The target, an FHA domain protein from Bacteroides: MGNGAVIGRRKGDYVSAFASQGYVSGTHARLQKSASGQWEIVDLDSTNGTFVNGNRLSPNVPAVFSIGDIVRIANLDFKVE

The starting design, a 78-residue minibinder: SRISKEELKELKAELEELIKAVESGEDLEAVEQAIKRFRRRIRAARKRGAKELSPIRLAFFLAQIAFQAFLRAKKKQQ

The binder laid its third helix across a hydrophobic face of the target's strands, which included Leu31, Trp39 and Phe78, while its first helix met the target loop carrying Tyr14. All structures and binding effects described here were computed, and none was measured in a laboratory. Each step modified the best design so far, called the parent.

The first step put valine in place of binder Ile19 and tyrosine in place of both Phe61 and Leu62. Computed binding went down sharply. Ile19 had touched target Met1 and Tyr14, while Phe61 and Leu62 had shared the nonpolar surface around target Leu31. Burying hydroxyl groups there may have been costly, but the variant could not be placed reliably on the target.

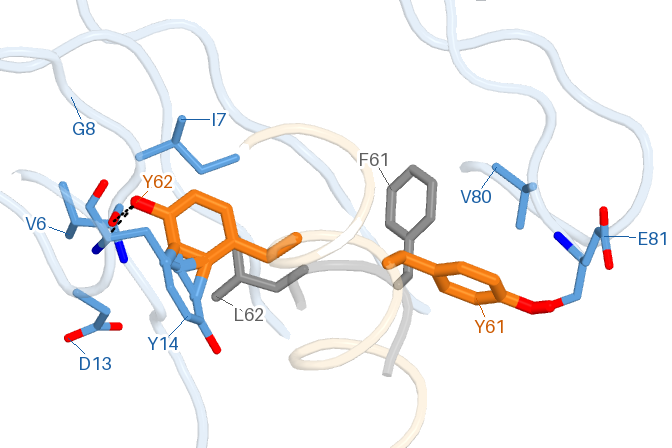
Tyrosine in place of binder Phe61 and Leu62 near target Ile7, Tyr14 and Val80, with old side chains gray, new ones orange and target residues blue. The close-ups each come from a single predicted structure, whose polar contacts are dashed; the text goes by what most predictions agree on, which may be fewer bonds.

Valine in place of binder Ala59 was predicted to diminish binding. Alanine had rested against target Met1, and valine left the binding geometry uncertain. A larger, purely nonpolar group may have suited this spot poorly.

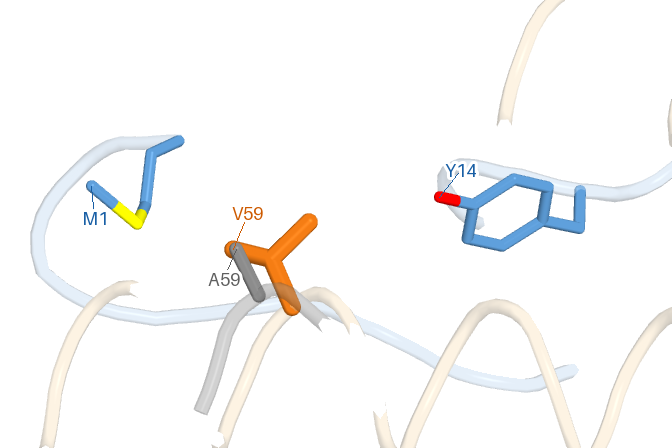
Valine in place of binder Ala59, near target Met1 and Tyr14.

With histidine in place of binder Arg57 and arginine in place of Gln64, computed binding went down. Arg57 had lain against target Trp39 and Ile67, whereas Gln64 had only grazed the target. No dependable model emerged to show which substitution mattered.

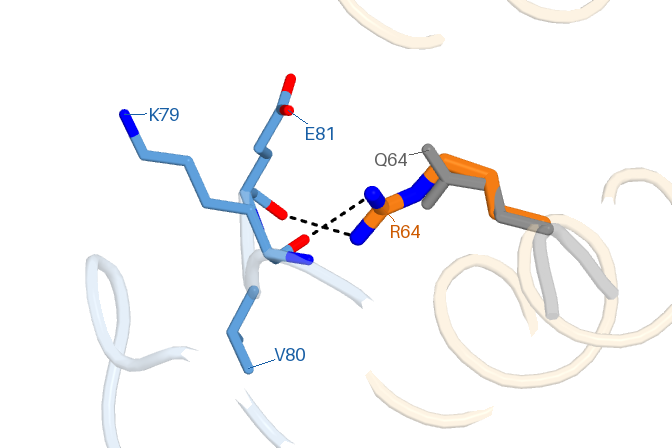
Arginine in place of binder Gln64, near target Lys79, Val80 and Glu81.

Alanine in place of binder Pro55, histidine in place of Ala59 and glycine in place of Phe61 together lowered computed binding. Glycine removed a ring that had reached target Phe65, Val71 and Phe78, and could also have loosened the helix, although the new complex was too uncertain to interpret.

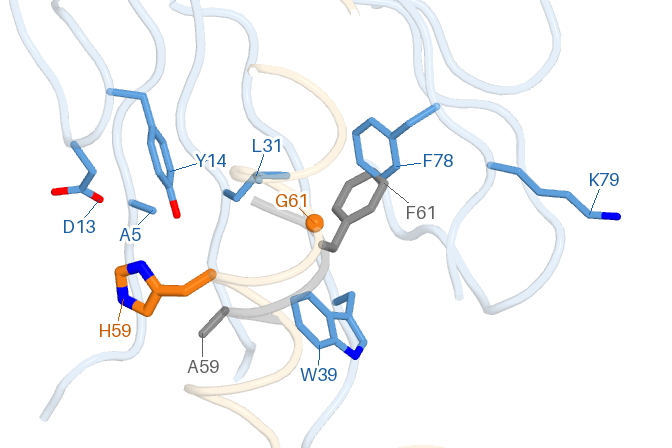
Glycine in place of binder Phe61 and histidine in place of Ala59, near target Tyr14, Leu31 and Phe78.

The next step, alanine in place of binder Arg46, valine in place of Gln68 and aspartate in place of Phe70, was predicted to diminish binding. The original residues had met target Ile67, Phe78 and the Ser16–Ala17 pair, respectively. Shorter side chains may have surrendered that coverage, but their placement was unclear.

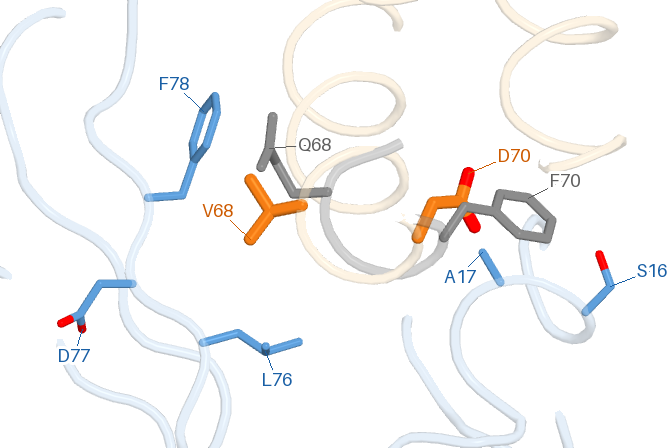
Valine in place of binder Gln68 and aspartate in place of Phe70, near target Ser16, Ala17 and Phe78.

Glutamate in place of binder Arg39, methionine in place of Leu62 and threonine in place of Phe70 sent computed binding down. Arg39 had formed a salt bridge with target Glu81, so charge repulsion was one plausible cause. With three substitutions and no trustworthy structure, it remained conjecture.

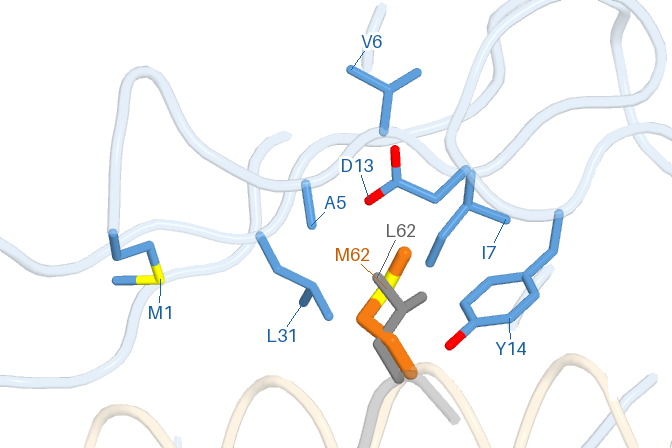
Methionine in place of binder Leu62, near target Ala5, Ile7, Tyr14 and Leu31.

Tyrosine in place of binder Arg57 left computed binding about the same. The ring kept the contact with target Trp39, exchanged Ile67 for Val80 and hydrogen-bonded to the Glu81 backbone. The trade was apparently even and was not carried forward.

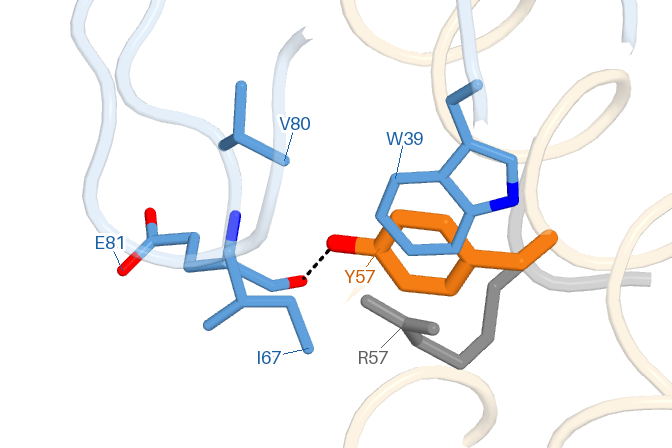
Tyrosine in place of binder Arg57, near target Trp39, Ile67, Val80 and Glu81.

With tryptophan in place of binder Gln64, predicted binding held steady, and the parent stayed. Glutamine had brushed target Phe78 and Glu81, and the much larger indole merely brushed Lys79, suggesting that it found little surface to bury.

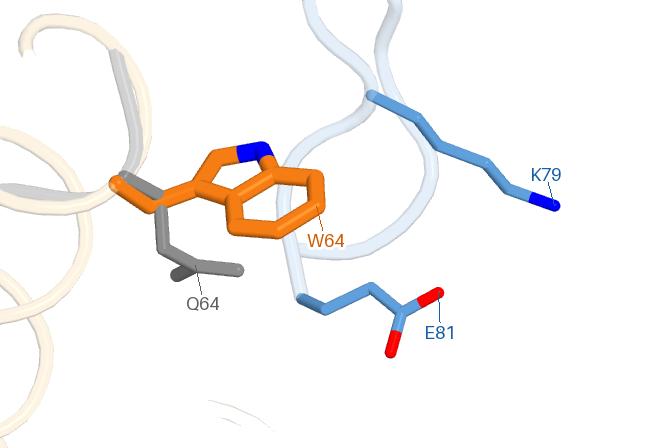
Tryptophan in place of binder Gln64, near target Lys79 and Glu81.

Methionine in place of binder Ile65, histidine in place of Phe70 and alanine in place of Lys76 were together predicted to boost binding, and this design became the parent. Ile65 had touched target Phe18 and Phe78; methionine kept Phe78 and reached Ile7 and Ile73, perhaps because its flexible chain fitted better against the strands. Histidine preserved the contacts with target Ser16 and Ala17, and binder position 76 had no lasting contact before or after. No single substitution could be credited.

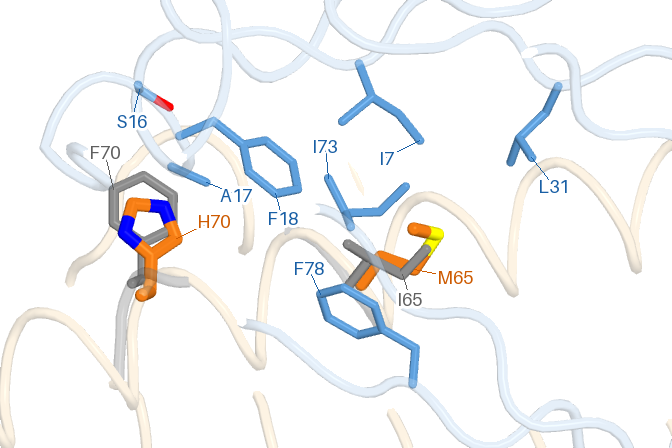
Methionine in place of binder Ile65 and histidine in place of Phe70, near target Ile7, Ser16, Ala17, Ile73 and Phe78.

Isoleucine in place of binder Leu62 sent computed binding up sharply and was carried forward. The new residue kept target Ala5, Tyr14 and Leu31 but lost Ile7. Binder Met65 also lost target Ile7, and binder Leu58 lost target Leu31. The contacts therefore did not explain the gain, though branching closer to the backbone may have given a more comfortable fit.

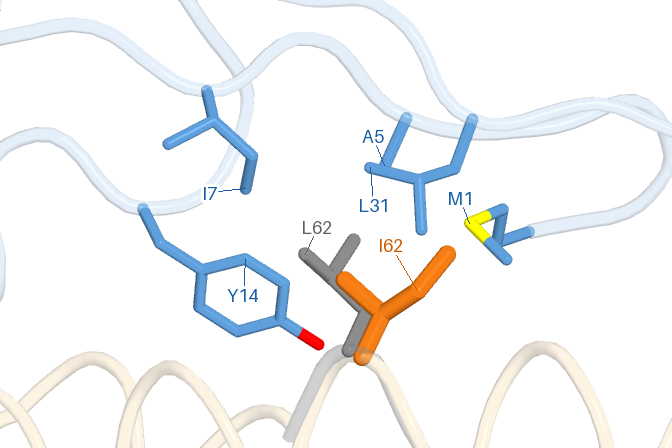
Isoleucine in place of binder Leu62, near target Ala5, Ile7, Tyr14 and Leu31.

Asparagine in place of binder Phe61, alanine in place of Ile62 and threonine in place of Ala73 made little difference to computed binding, and the parent was retained. Much of the hydrophobic packing around target Leu31 disappeared. New hydrogen bonds may have compensated, including those from binder Asn61 to the target Glu81 backbone and from binder Thr73 to target Gln21.

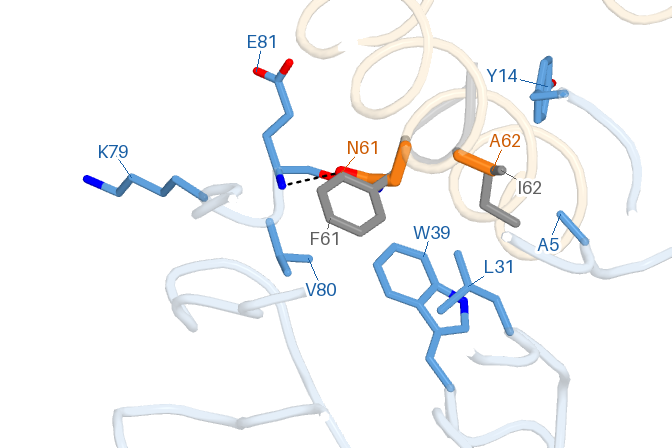
Asparagine in place of binder Phe61 and alanine in place of Ile62, near target Tyr14, Leu31 and Glu81.

With methionine in place of binder Ser1, computed binding went down. Neither residue engaged the target consistently. Binder Val22 lost its contact with target Tyr14, but the link to the substitution was unexplained.

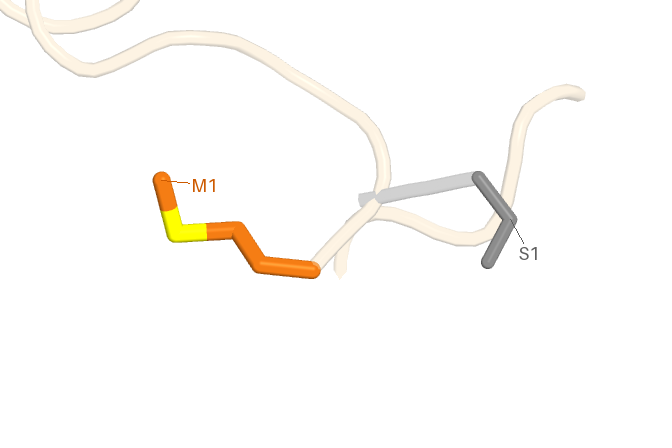
Methionine in place of binder Ser1, with the old binder overlaid on the new pose and no target residue close enough to draw.

Glutamine in place of binder Ile19 and threonine in place of Ala59 left predicted binding essentially unchanged and were not kept. Glutamine replaced packing against target Tyr14 with a hydrogen bond, while threonine settled against target Met1, which alanine had only skimmed in this parent. Threonine resembles valine in shape, so its tolerance hinted that polarity mattered here, although the surrounding sequence differed.

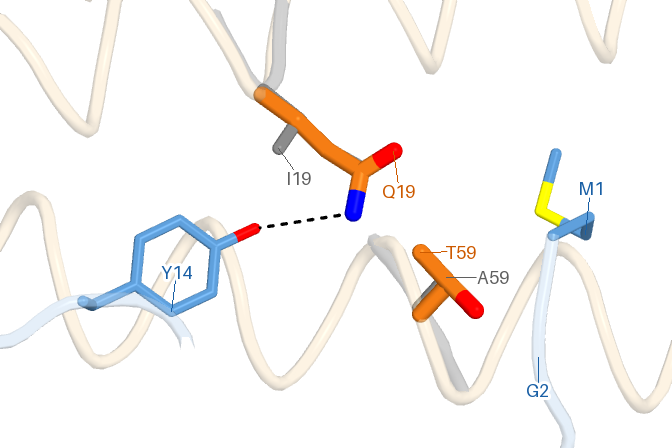
Glutamine in place of binder Ile19 and threonine in place of Ala59, near target Met1, Gly2 and Tyr14.

Leucine in place of binder Ala59 with methionine in place of Phe61 was predicted to diminish binding greatly. This step removed the ring that had met target Leu31, Phe65, Phe78 and Val80, and again added nonpolar bulk near target Met1. Either could have contributed, and no convincing bound arrangement was found.

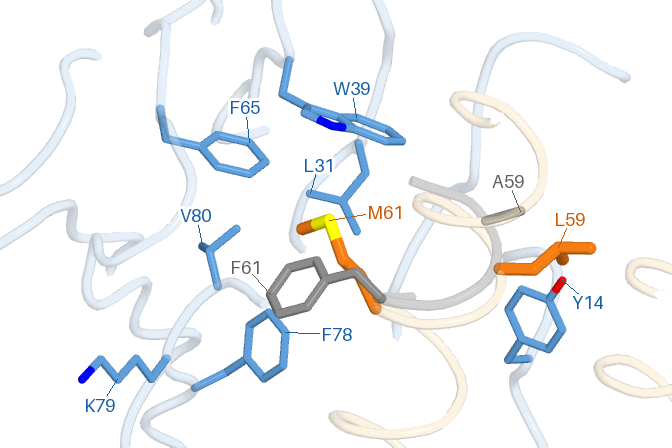
Methionine in place of binder Phe61 and leucine in place of Ala59, near target Tyr14, Leu31, Phe65 and Phe78.

With isoleucine in place of binder Pro55 and asparagine in place of Ala59, computed binding went up, giving a new parent. Isoleucine kept proline's contact with target Lys33 and added Asn3. Asparagine lay against target Met1 and hydrogen-bonded to the backbone of Gly2 and Gly4. A small amide is well suited to the accessible backbone of a glycine-rich loop, but replacing proline may also have steadied the helix, and the effects were not separated.

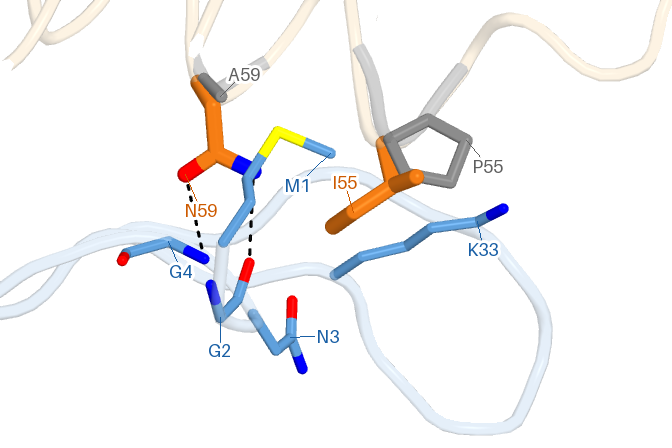
Isoleucine in place of binder Pro55 and asparagine in place of Ala59, near target Met1 through Gly4 and Lys33.

Glutamine in place of binder Glu6 and alanine in place of Lys74 had no appreciable effect on computed binding and were dropped. Neither position held a persistent target contact before or after.

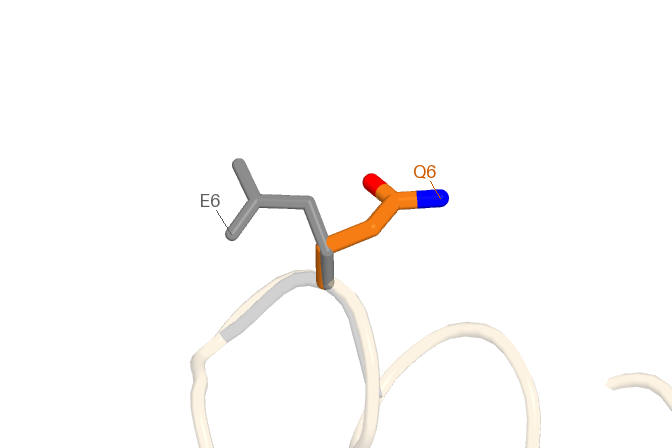
Glutamine in place of binder Glu6, with no target residue close enough to draw.

Asparagine in place of binder Glu23 left computed binding level with the parent's and was not adopted. It kept the backbone hydrogen bond to target Ser16, touched Tyr14, and added hydrogen bonds to Ser16 and the Asp13 backbone. These may have done little more than replace bonds to water, and binder Phe61 meanwhile lost target Val71.

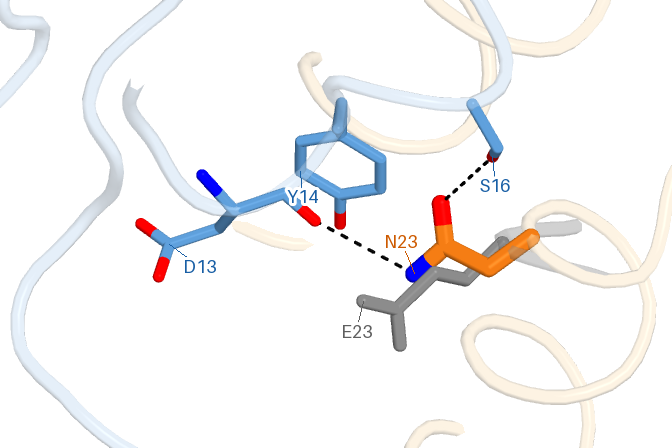
Asparagine in place of binder Glu23, near target Asp13, Tyr14 and Ser16.

The best design overall: SRISKEELKELKAELEELIKAVESGEDLEAVEQAIKRFRRRIRAARKRGAKELSIIRLNFFIAQMAFQAHLRAKKAQQ

It carried the new residues Ile55, Asn59, Ile62, Met65, His70 and Ala76. Its interface was modelled with confidence, and its computed binding stood far above that of the starting design.

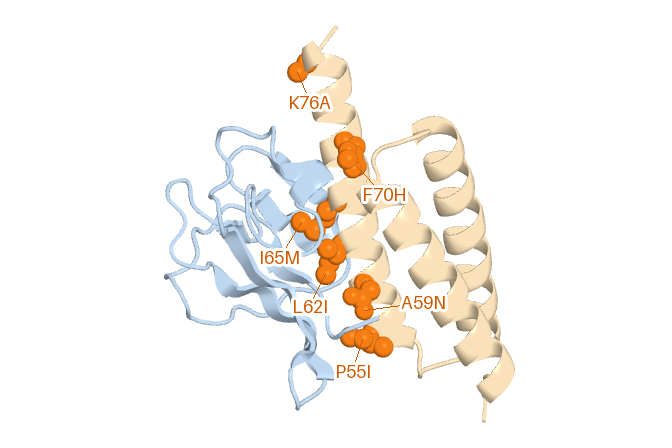
The final complex, with the target pale blue, the binder pale orange and side chains that differ from the start as orange spheres.

The predictions favored a binder whose third helix presented a hydrophobic center: Leu58 against target Trp39, Phe61 and Met65 around target Phe78, and Ile62 between target Tyr14 and Leu31. Isoleucine at 62 was the only gain traced to a single substitution, though one variant traded the packing at 61 and 62 for hydrogen bonds without predicted loss. At the edges, the predictions favored a small polar residue at 59 able to bond to the target's N-terminal backbone, paired with isoleucine at 55, and a ring at 70 beside target Ser16 and Ala17. Binder Ile19 and Val22 supplied nonpolar cover for target Tyr14.

The predictions argued against added nonpolar bulk at binder position 59 and, for unclear reasons, methionine at position 1. Tyrosine or methionine at 61 or 62, glycine at 61, and acidic residues at 39 or 70 appeared only in unfavorable combinations, making them suspect without isolating their effects. Extra bulk at 64 and extra hydrogen bonds at 23 brought no predicted benefit.